# A minibinder on the strand face of a histidine kinase

The target was a histidine kinase from Actinomycetes, possibly a single domain of it: MEPAPGLERLAELVDRFAGGDVEITLRREGEPDGVSPVVGLAVYRIVQEALTNVVKHSGARHAAVSVVRRDGRLTVEVVDDGPSATPPASGGFGPAGMRERAAAAGGRIDYGPLPGGGYRVRAELPARGDNGGERP

The starting design was a 63-residue minibinder: MPKFSASTRRFVRALYLIFYRERTGTDDISDAELDRIVDRILANPDEAPDDNLTEIVQDYLDQ

The two are predicted to dock like this:
């Protein structure tokens, strides 16, 4: 029985996408302790979906991934240099799955083209998955 | 003493290249110049949170 993937598996995930057509840089900062399994899985899936879009749909050759824990929050960011291919053109609500994953962990996500070029996925999640609404 | 990890340095370097290419249409920049730019970006005071580096790099390029 394998444990659910979490923050500790991010390097392996990134490595699976690296070495193809896309060069990927991973940044991890902050303490890993106190990140709930729900949040850890959400981060893993968001990064997975974002990198899948980078490799398959954006035409990007470079991506930068950052996962930072500060002040009880996790910030996840994926930026790529895709020329002009916007990911939603082929799938409609491709990023909707990422929004659902962020919401399920008590967080939020923004995605879209950046001013001056590139595409960004950015999610902010509580590290413990506890947003005060969990208690019945 | 450096305030940023090696992974942060690599991330800022990657971001700079991404935005440089998007804005100029070229990757005509030497490794030495890139390293100097990354050092300058990271030499700033640590007033900004670690999760604001994308905006910091964009702002650097907009000057």
């Amino acid at each position: 029985m394998e444990p659910a993937p979490g923050l500790e598996r991010l390097a392996e995930l990134v490595d699976r996408f690296a070495g193809g057509d896309v060069e990927i840089t991973l940044r991890r900062e902050g303490e890993p302790d106190g990140v709930s399994p729900v949040v850890g899985l959400a981060v893993y899936r968001i990064v997975q979906e974002a990198l899948t879009n980078v490799v398959k749909h954006s035409g990007a050759r470079h991506a930068a991934v950052s996962v930072v824990r500060r002040d009880g929050r996790l910030t996840v960011e994926v930026v790529d240099d895709g020329p002009s291919a916007t990911p939603p053109a082929s799938g409609g609500f491709g990023p909707a799955g990422m929004r659902e994953r962020a919401a399920a962990a008590g967080g939020r996500i923004d995605y879209g083209p950046l001013p001056g070029g590139g595409y960004r996925v950015r999610a902010e999640l509580p590290a413990r998955g506890d947003n005060g609404g969990e208690r019945p | 003493m450096p305030k940023f990890s090696a992974s942060t340095r690599r991330f800022v370097r990657a971001l700079y290249l991404i935005f440089y290419r998007e804005r100029t249409g070229t990757d005509d920049i030497s490794d030495a110049e890139l390293d100097r730019i990354v050092d300058r970006i990271l030499a700033n005071p640590d007033e900004a949170p670690d999760d604001n580096l994308t905006e910091i790099v964009q702002d650097y390029l907009d000057q």

Helix 1 of the binder lay across the target's strands, covering A64, V79 and L114. Helix 3 and the loop before it faced a charged flank, including the target's R27, R70, E77, R120 and R122. All structures and binding effects described here were computed, not measured.

## Helix 1 and the central strands

Trial 1 introduced F11H, and predicted binding stayed about the same. Histidine packed on the target's R27, A64, V65 and S66 just as phenylalanine had, suggesting that a smaller, more polar ring suited this partly polar patch equally well. The starting design remained the running best.

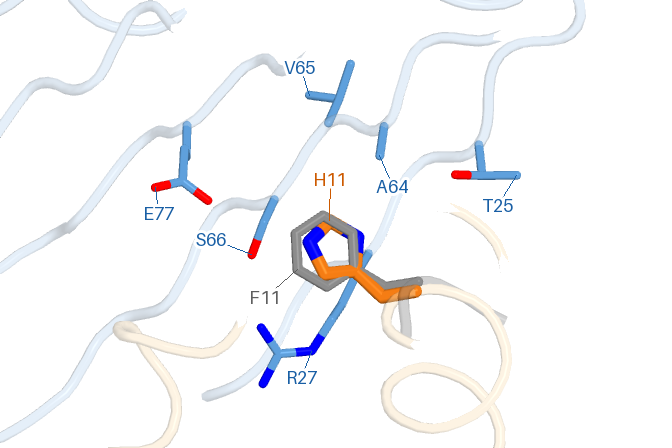
F11H, with the old side chain gray, the new one orange, and target residues including R27, A64 and S66 blue. In every panel, a dashed line is a polar contact in that particular model; some don't hold up in repeat predictions, and the text doesn't count them.

In trial 2, the F11E/E22D/Q58F mutant looked like a large step backward in the model. No reliable pose emerged. The changes removed the ring at binder position 11, shortened the side chain beside the target's D81, and took away the amide that bonded to the target's P115 backbone. Their effects could not be separated.

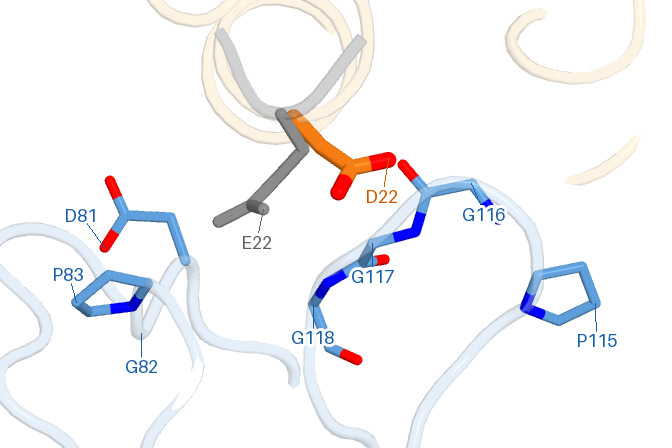
E22D, laid onto the earlier design's pose, near target D81, G117 and G118.

With I18R/D51Q, in trial 3, binding would probably be severely compromised. This variant also lacked a convincing placement. The binder's I18 had nestled against the target's H62, A63, V79, D80 and D81, where a long, charged arginine may have fitted poorly. Glutamine also forfeited the charge that had paired binder D51 with target R122.

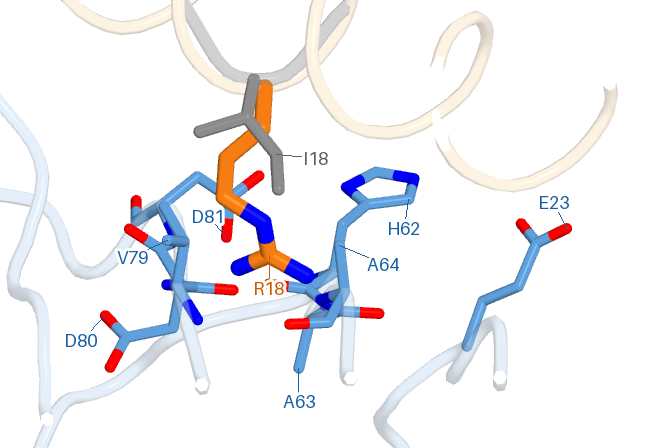
I18R, laid onto the earlier design's pose, among target H62, A63, V79 and D81.

Trial 4 introduced F11H/P45V/P49S, which was predicted to improve binding and became the running best. H11 rested on the target's R27, A64 and S66, while neither loop position touched the target steadily before or after. Since F11H alone had been neutral, replacing the prolines may have helped the loop settle, but the contacts did not explain the gain.

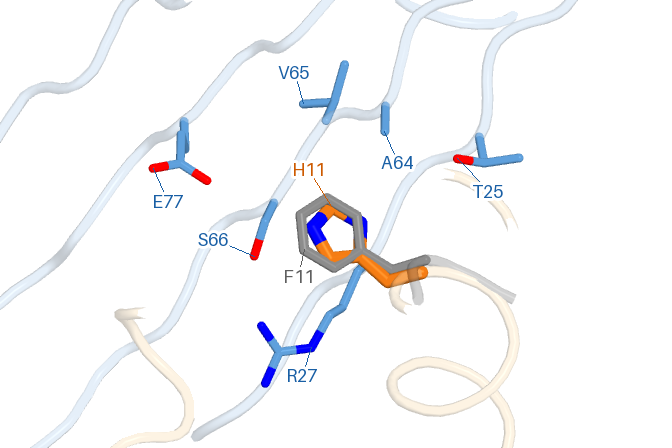
F11H beside target R27, A64 and S66.

## Around the target's L114 and neighbouring loops

The Q58L mutant of trial 5 looked, computationally, no different in binding and was not kept. Glutamine had hydrogen-bonded to the backbone of the target's P115, whereas leucine only grazed L114 and P115. That peripheral bond apparently contributed little.

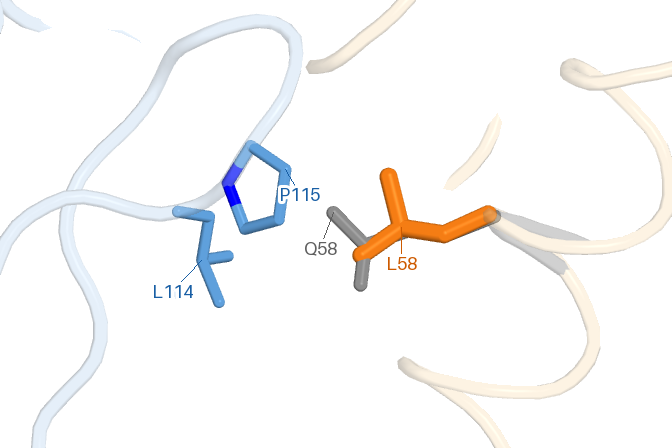
Q58L near target L114 and P115.

With R10A/L15F, in trial 6, binding would probably be far weaker. The complex could not be modelled with confidence. The binder's R10 had made no lasting contact, but L15 had packed on the target's V79. A bulky ring may have crowded that spot, although the loss of arginine could also have mattered.

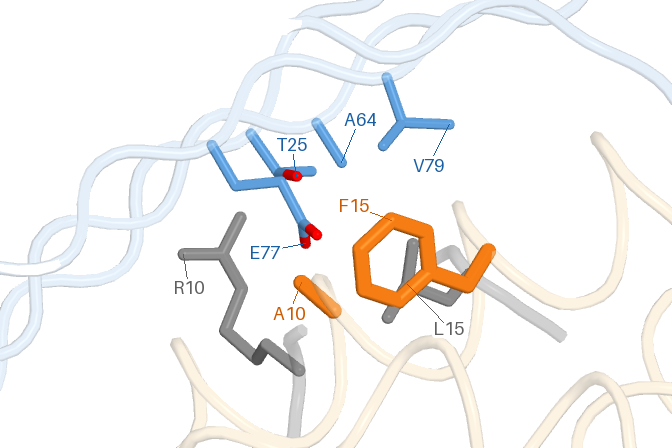
L15F and R10A, with target T25, A64, E77 and V79.

When trial 7 introduced E22D, predicted binding hardly moved, and the change was dropped. Glutamate had lain against the target's G117, and aspartate added packing on D81 and a hydrogen bond to the G118 backbone. This tolerance pointed to F11E or Q58F as the likelier trouble in trial 2.

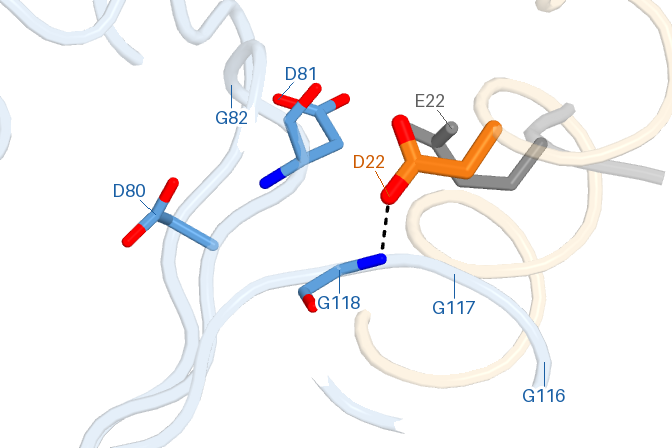
E22D beside target D81, G117 and G118.

In trial 8, the S7N/E22Q mutant looked level with the running best in the model and did not replace it. Asparagine, like serine, merely brushed the target. The binder's Q22 hydrogen-bonded to the backbones of the target's D81, G82 and G118, yet these bonds brought no net benefit, perhaps because they only replaced bonds to water.

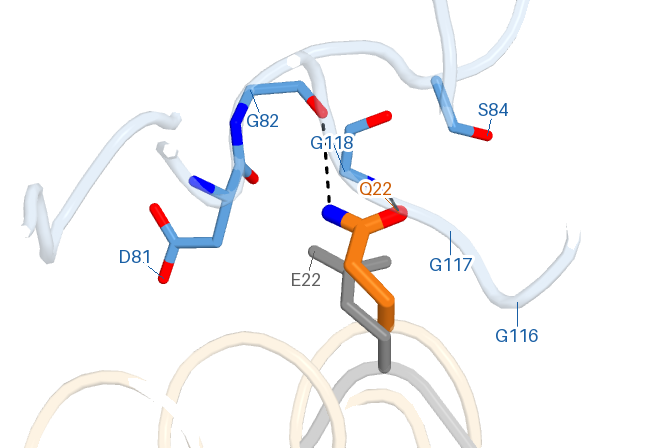
E22Q beside target D81, G82, G117 and G118.

## The charged flanks

With R21T/T54F, in trial 9, binding would probably suffer greatly. The binder's R21 had formed a salt bridge with the target's D81 and a hydrogen bond to H62, and threonine kept only packing on D81. F54 traded a hydrogen bond to the target's E77 for packing on E77, V79, L114 and R120, while the binder's F19 lost its hold on V79 and L114. The new ring may have displaced the existing one.

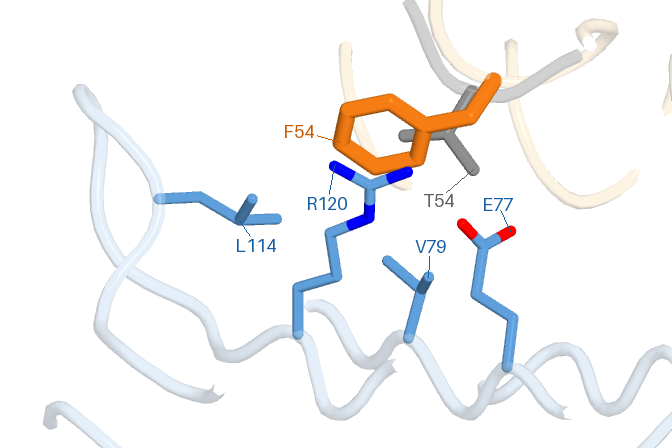
T54F among target E77, V79, L114 and R120.

Trial 10 introduced D50Y/T54E, and binding was predicted to weaken sharply. No dependable pose was found. Tyrosine could not reproduce the salt bridges from binder D50 to target R27 and R70, and glutamate would have put a negative charge beside the target's E77. Either could have been responsible.

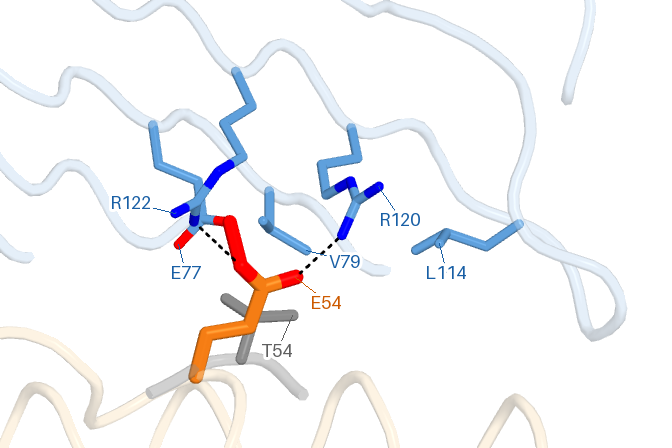
T54E near target E77, R120 and R122.

The R21E/E22Q/D50N mutant of trial 11 looked like a major setback in the prediction. The binder's E21 faced the target's D81 with a like charge where a salt bridge had been. N50 hydrogen-bonded to the target's R27 but lost both salt bridges, and Q22 still touched G117. As E22Q had been tolerated in trial 8, the lost charge pairs were the likelier cause.

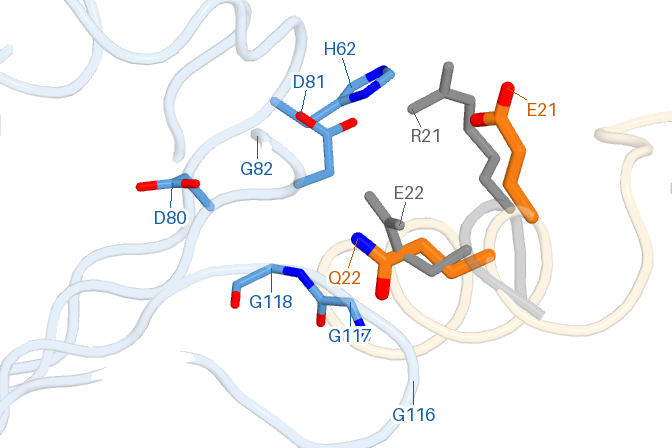
E22Q and R21E near target H62, D81 and G117.

With R23E/D50K/L53F, in trial 12, binding would probably be compromised. The binder's K50 kept the backbone bond to the target's R27 but lost the salt bridges, bringing positive charge toward two arginines. F53 packed on R27, which leucine had only skimmed, and binder position 23 lost its faint contact with the target's P115 and G116. The reversal at position 50 was a plausible but unproven cause.

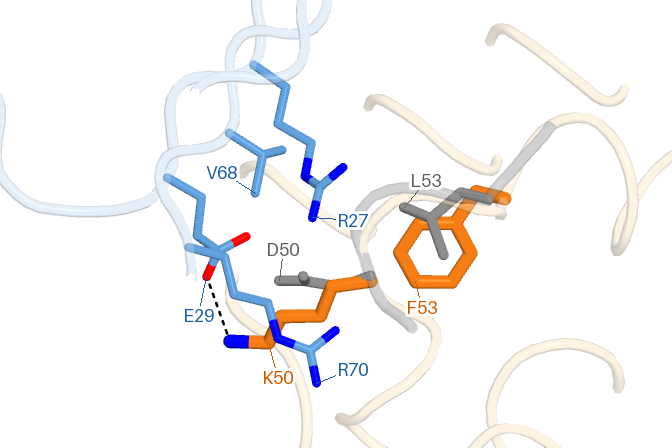
D50K and L53F near target R27, E29 and R70.

Trial 13 introduced D51E, which left predicted binding much as it was and was set aside. Glutamate gained a salt bridge to the target's R73 and hydrogen-bonded to T75, on which aspartate had packed. Both kept the backbone bond to the target's R122, which may have mattered more than the side chain's reach.

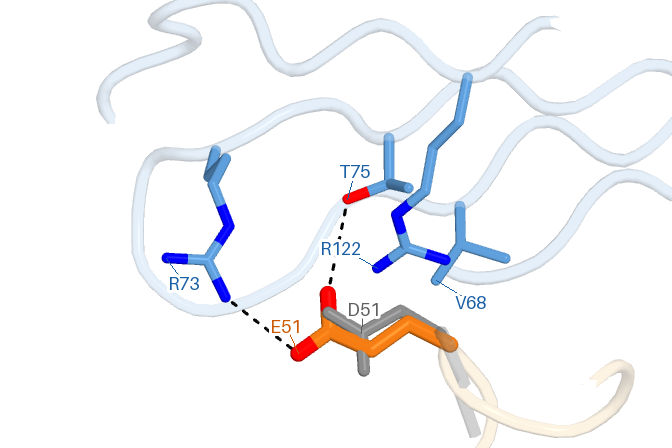
D51E near target R73, T75 and R122.

In trial 14, the S5A/R21D/D50R mutant looked far poorer in the model. The binder's D21 and R50 found new salt bridges, to the target's R61 and E29 respectively. However, D21 sat near the like-charged target D81, the original charge pairs vanished, and binder positions 5 and 8 lost their hydrogen bonds to the target's E29. The new pairings apparently did not compensate.

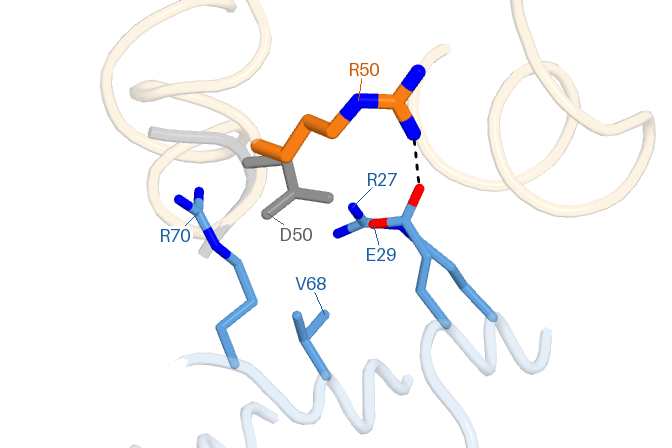
D50R near target R27, E29 and R70.

## Along helix 1 and the loop before helix 3

With A14T/E22M, in trial 15, binding would probably be improved, and this variant became the running best. Alanine had simply packed on the target's T25, whereas threonine hydrogen-bonded to it and packed on A64. Methionine lay against the target's D81 as well as G117, removing a negative charge beside that aspartate. Because E22Q had also removed the charge without evident benefit, the threonine or the nonpolar packing seemed more relevant, though neither was tested alone.

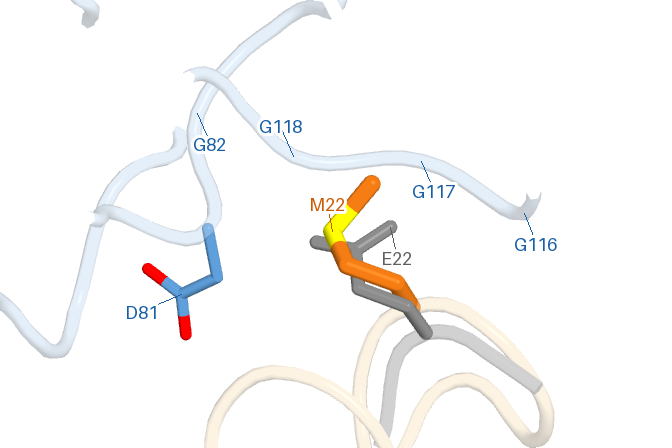
E22M against target D81 and G117.

Trial 16 introduced A6E/S7A, with no appreciable predicted effect, and neither change was kept. Binder position 6 stayed clear of the target. A7 still packed on the target's R27 but gave up serine's hydrogen bond to E29, which seemed dispensable.

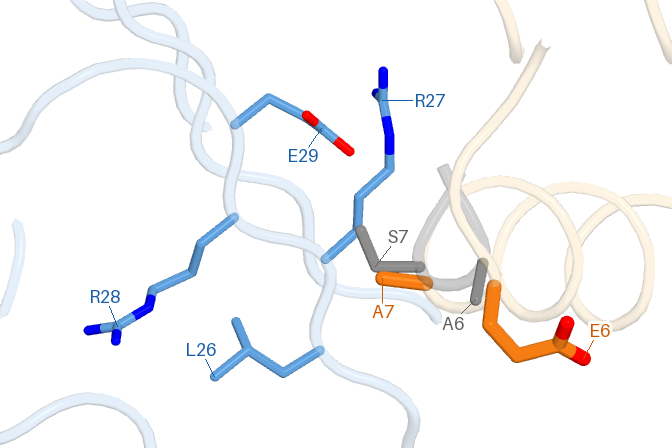
S7A and A6E near target R27 and E29.

The D51P mutant of trial 17 looked like an improvement in the model and became the running best. Proline preserved the backbone bond to the target's R122 and added packing on T75. Nearby, the binder's A48 and L53 engaged the target's R27, and N52 bonded to R122, although S7 and T8 lost some contact. Proline restricts the backbone and may have held this loop in a favourable shape.

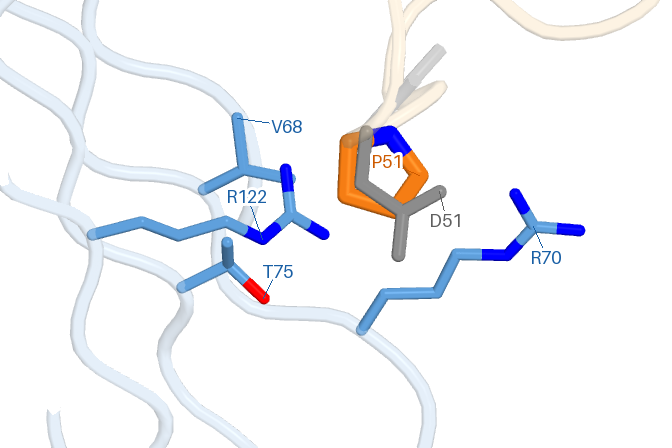
D51P near target T75 and R122.

With R10E/F19G/D50E, in trial 18, binding would probably be weaker. Glycine abandoned the packing of binder F19 on the target's V79 and L114. The binder's E10 packed on the target's T25 but approached the acidic E23, while E50 gained a salt bridge to the target's R27 at the price of nearing E29. Both lost packing and repulsion could have contributed.

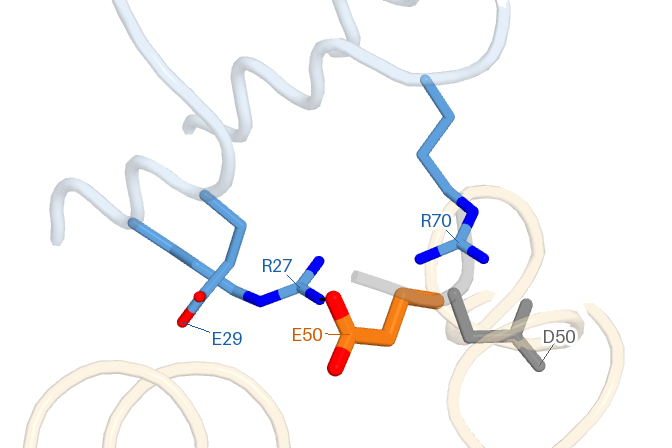
D50E near target R27, E29 and R70.

Trial 19 introduced A6K/F19G/D59R, and binding was predicted to weaken. Binder positions 6 and 59 had no stable target contact in either form. G19 again left the target's V79 and L114, only grazing G116 and G117, and the binder's T54 and Q58 moved onto L114. Two setbacks sharing F19G implicated the missing ring, or glycine's tendency to destabilise helices.

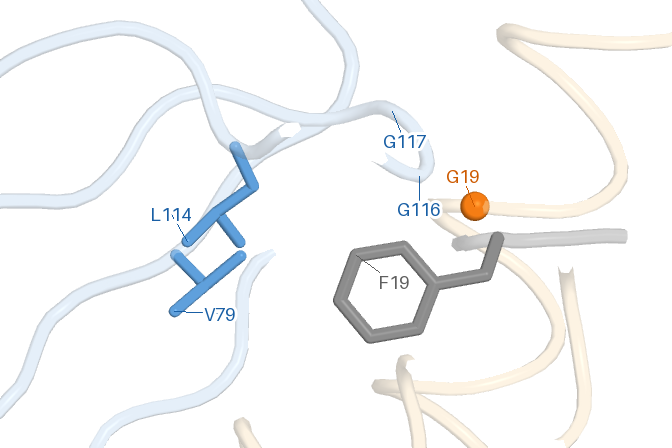
F19G near target V79, L114, G116 and G117.

## What the target asks of a binder

The best design overall came from trial 17 and carried F11H/A14T/E22M/P45V/P49S/D51P. It was predicted to bind far better than the start, with a confidently modelled interface.

Its sequence was: MPKFSASTRRHVRTLYLIFYRMRTGTDDISDAELDRIVDRILANVDEASDPNLTEIVQDYLDQ

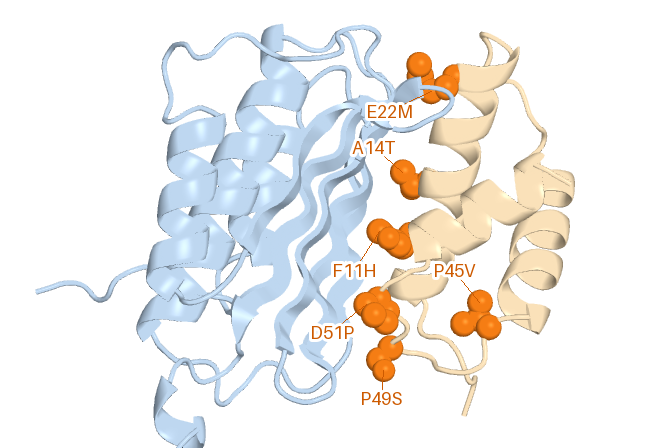
The final complex, with the target pale blue, the binder pale orange, and side chains that differ from the start as orange spheres.

The predictions favoured a nonpolar centre on helix 1, with binder L15, I18 and F19 covering the target's A64, V79 and L114. Around it, they favoured a ring at binder position 11, threonine at 14 together with methionine at 22, and arginine at 21 facing the target's D81. On the other flank, they favoured backbone bonds from binder positions 50 and 51 to the target's R27 and R122, with aspartate at 50, proline at 51, and a small hydroxyl side chain at 54 for the target's E77.

Extra polar contacts at the rim earned little. The predictions argued against glycine at binder position 19, added bulk at 15 or 54, charge at 18 or 54, and charge reversal at 21 or 50. Each of these warnings came from combined changes, so none was established for a single position alone.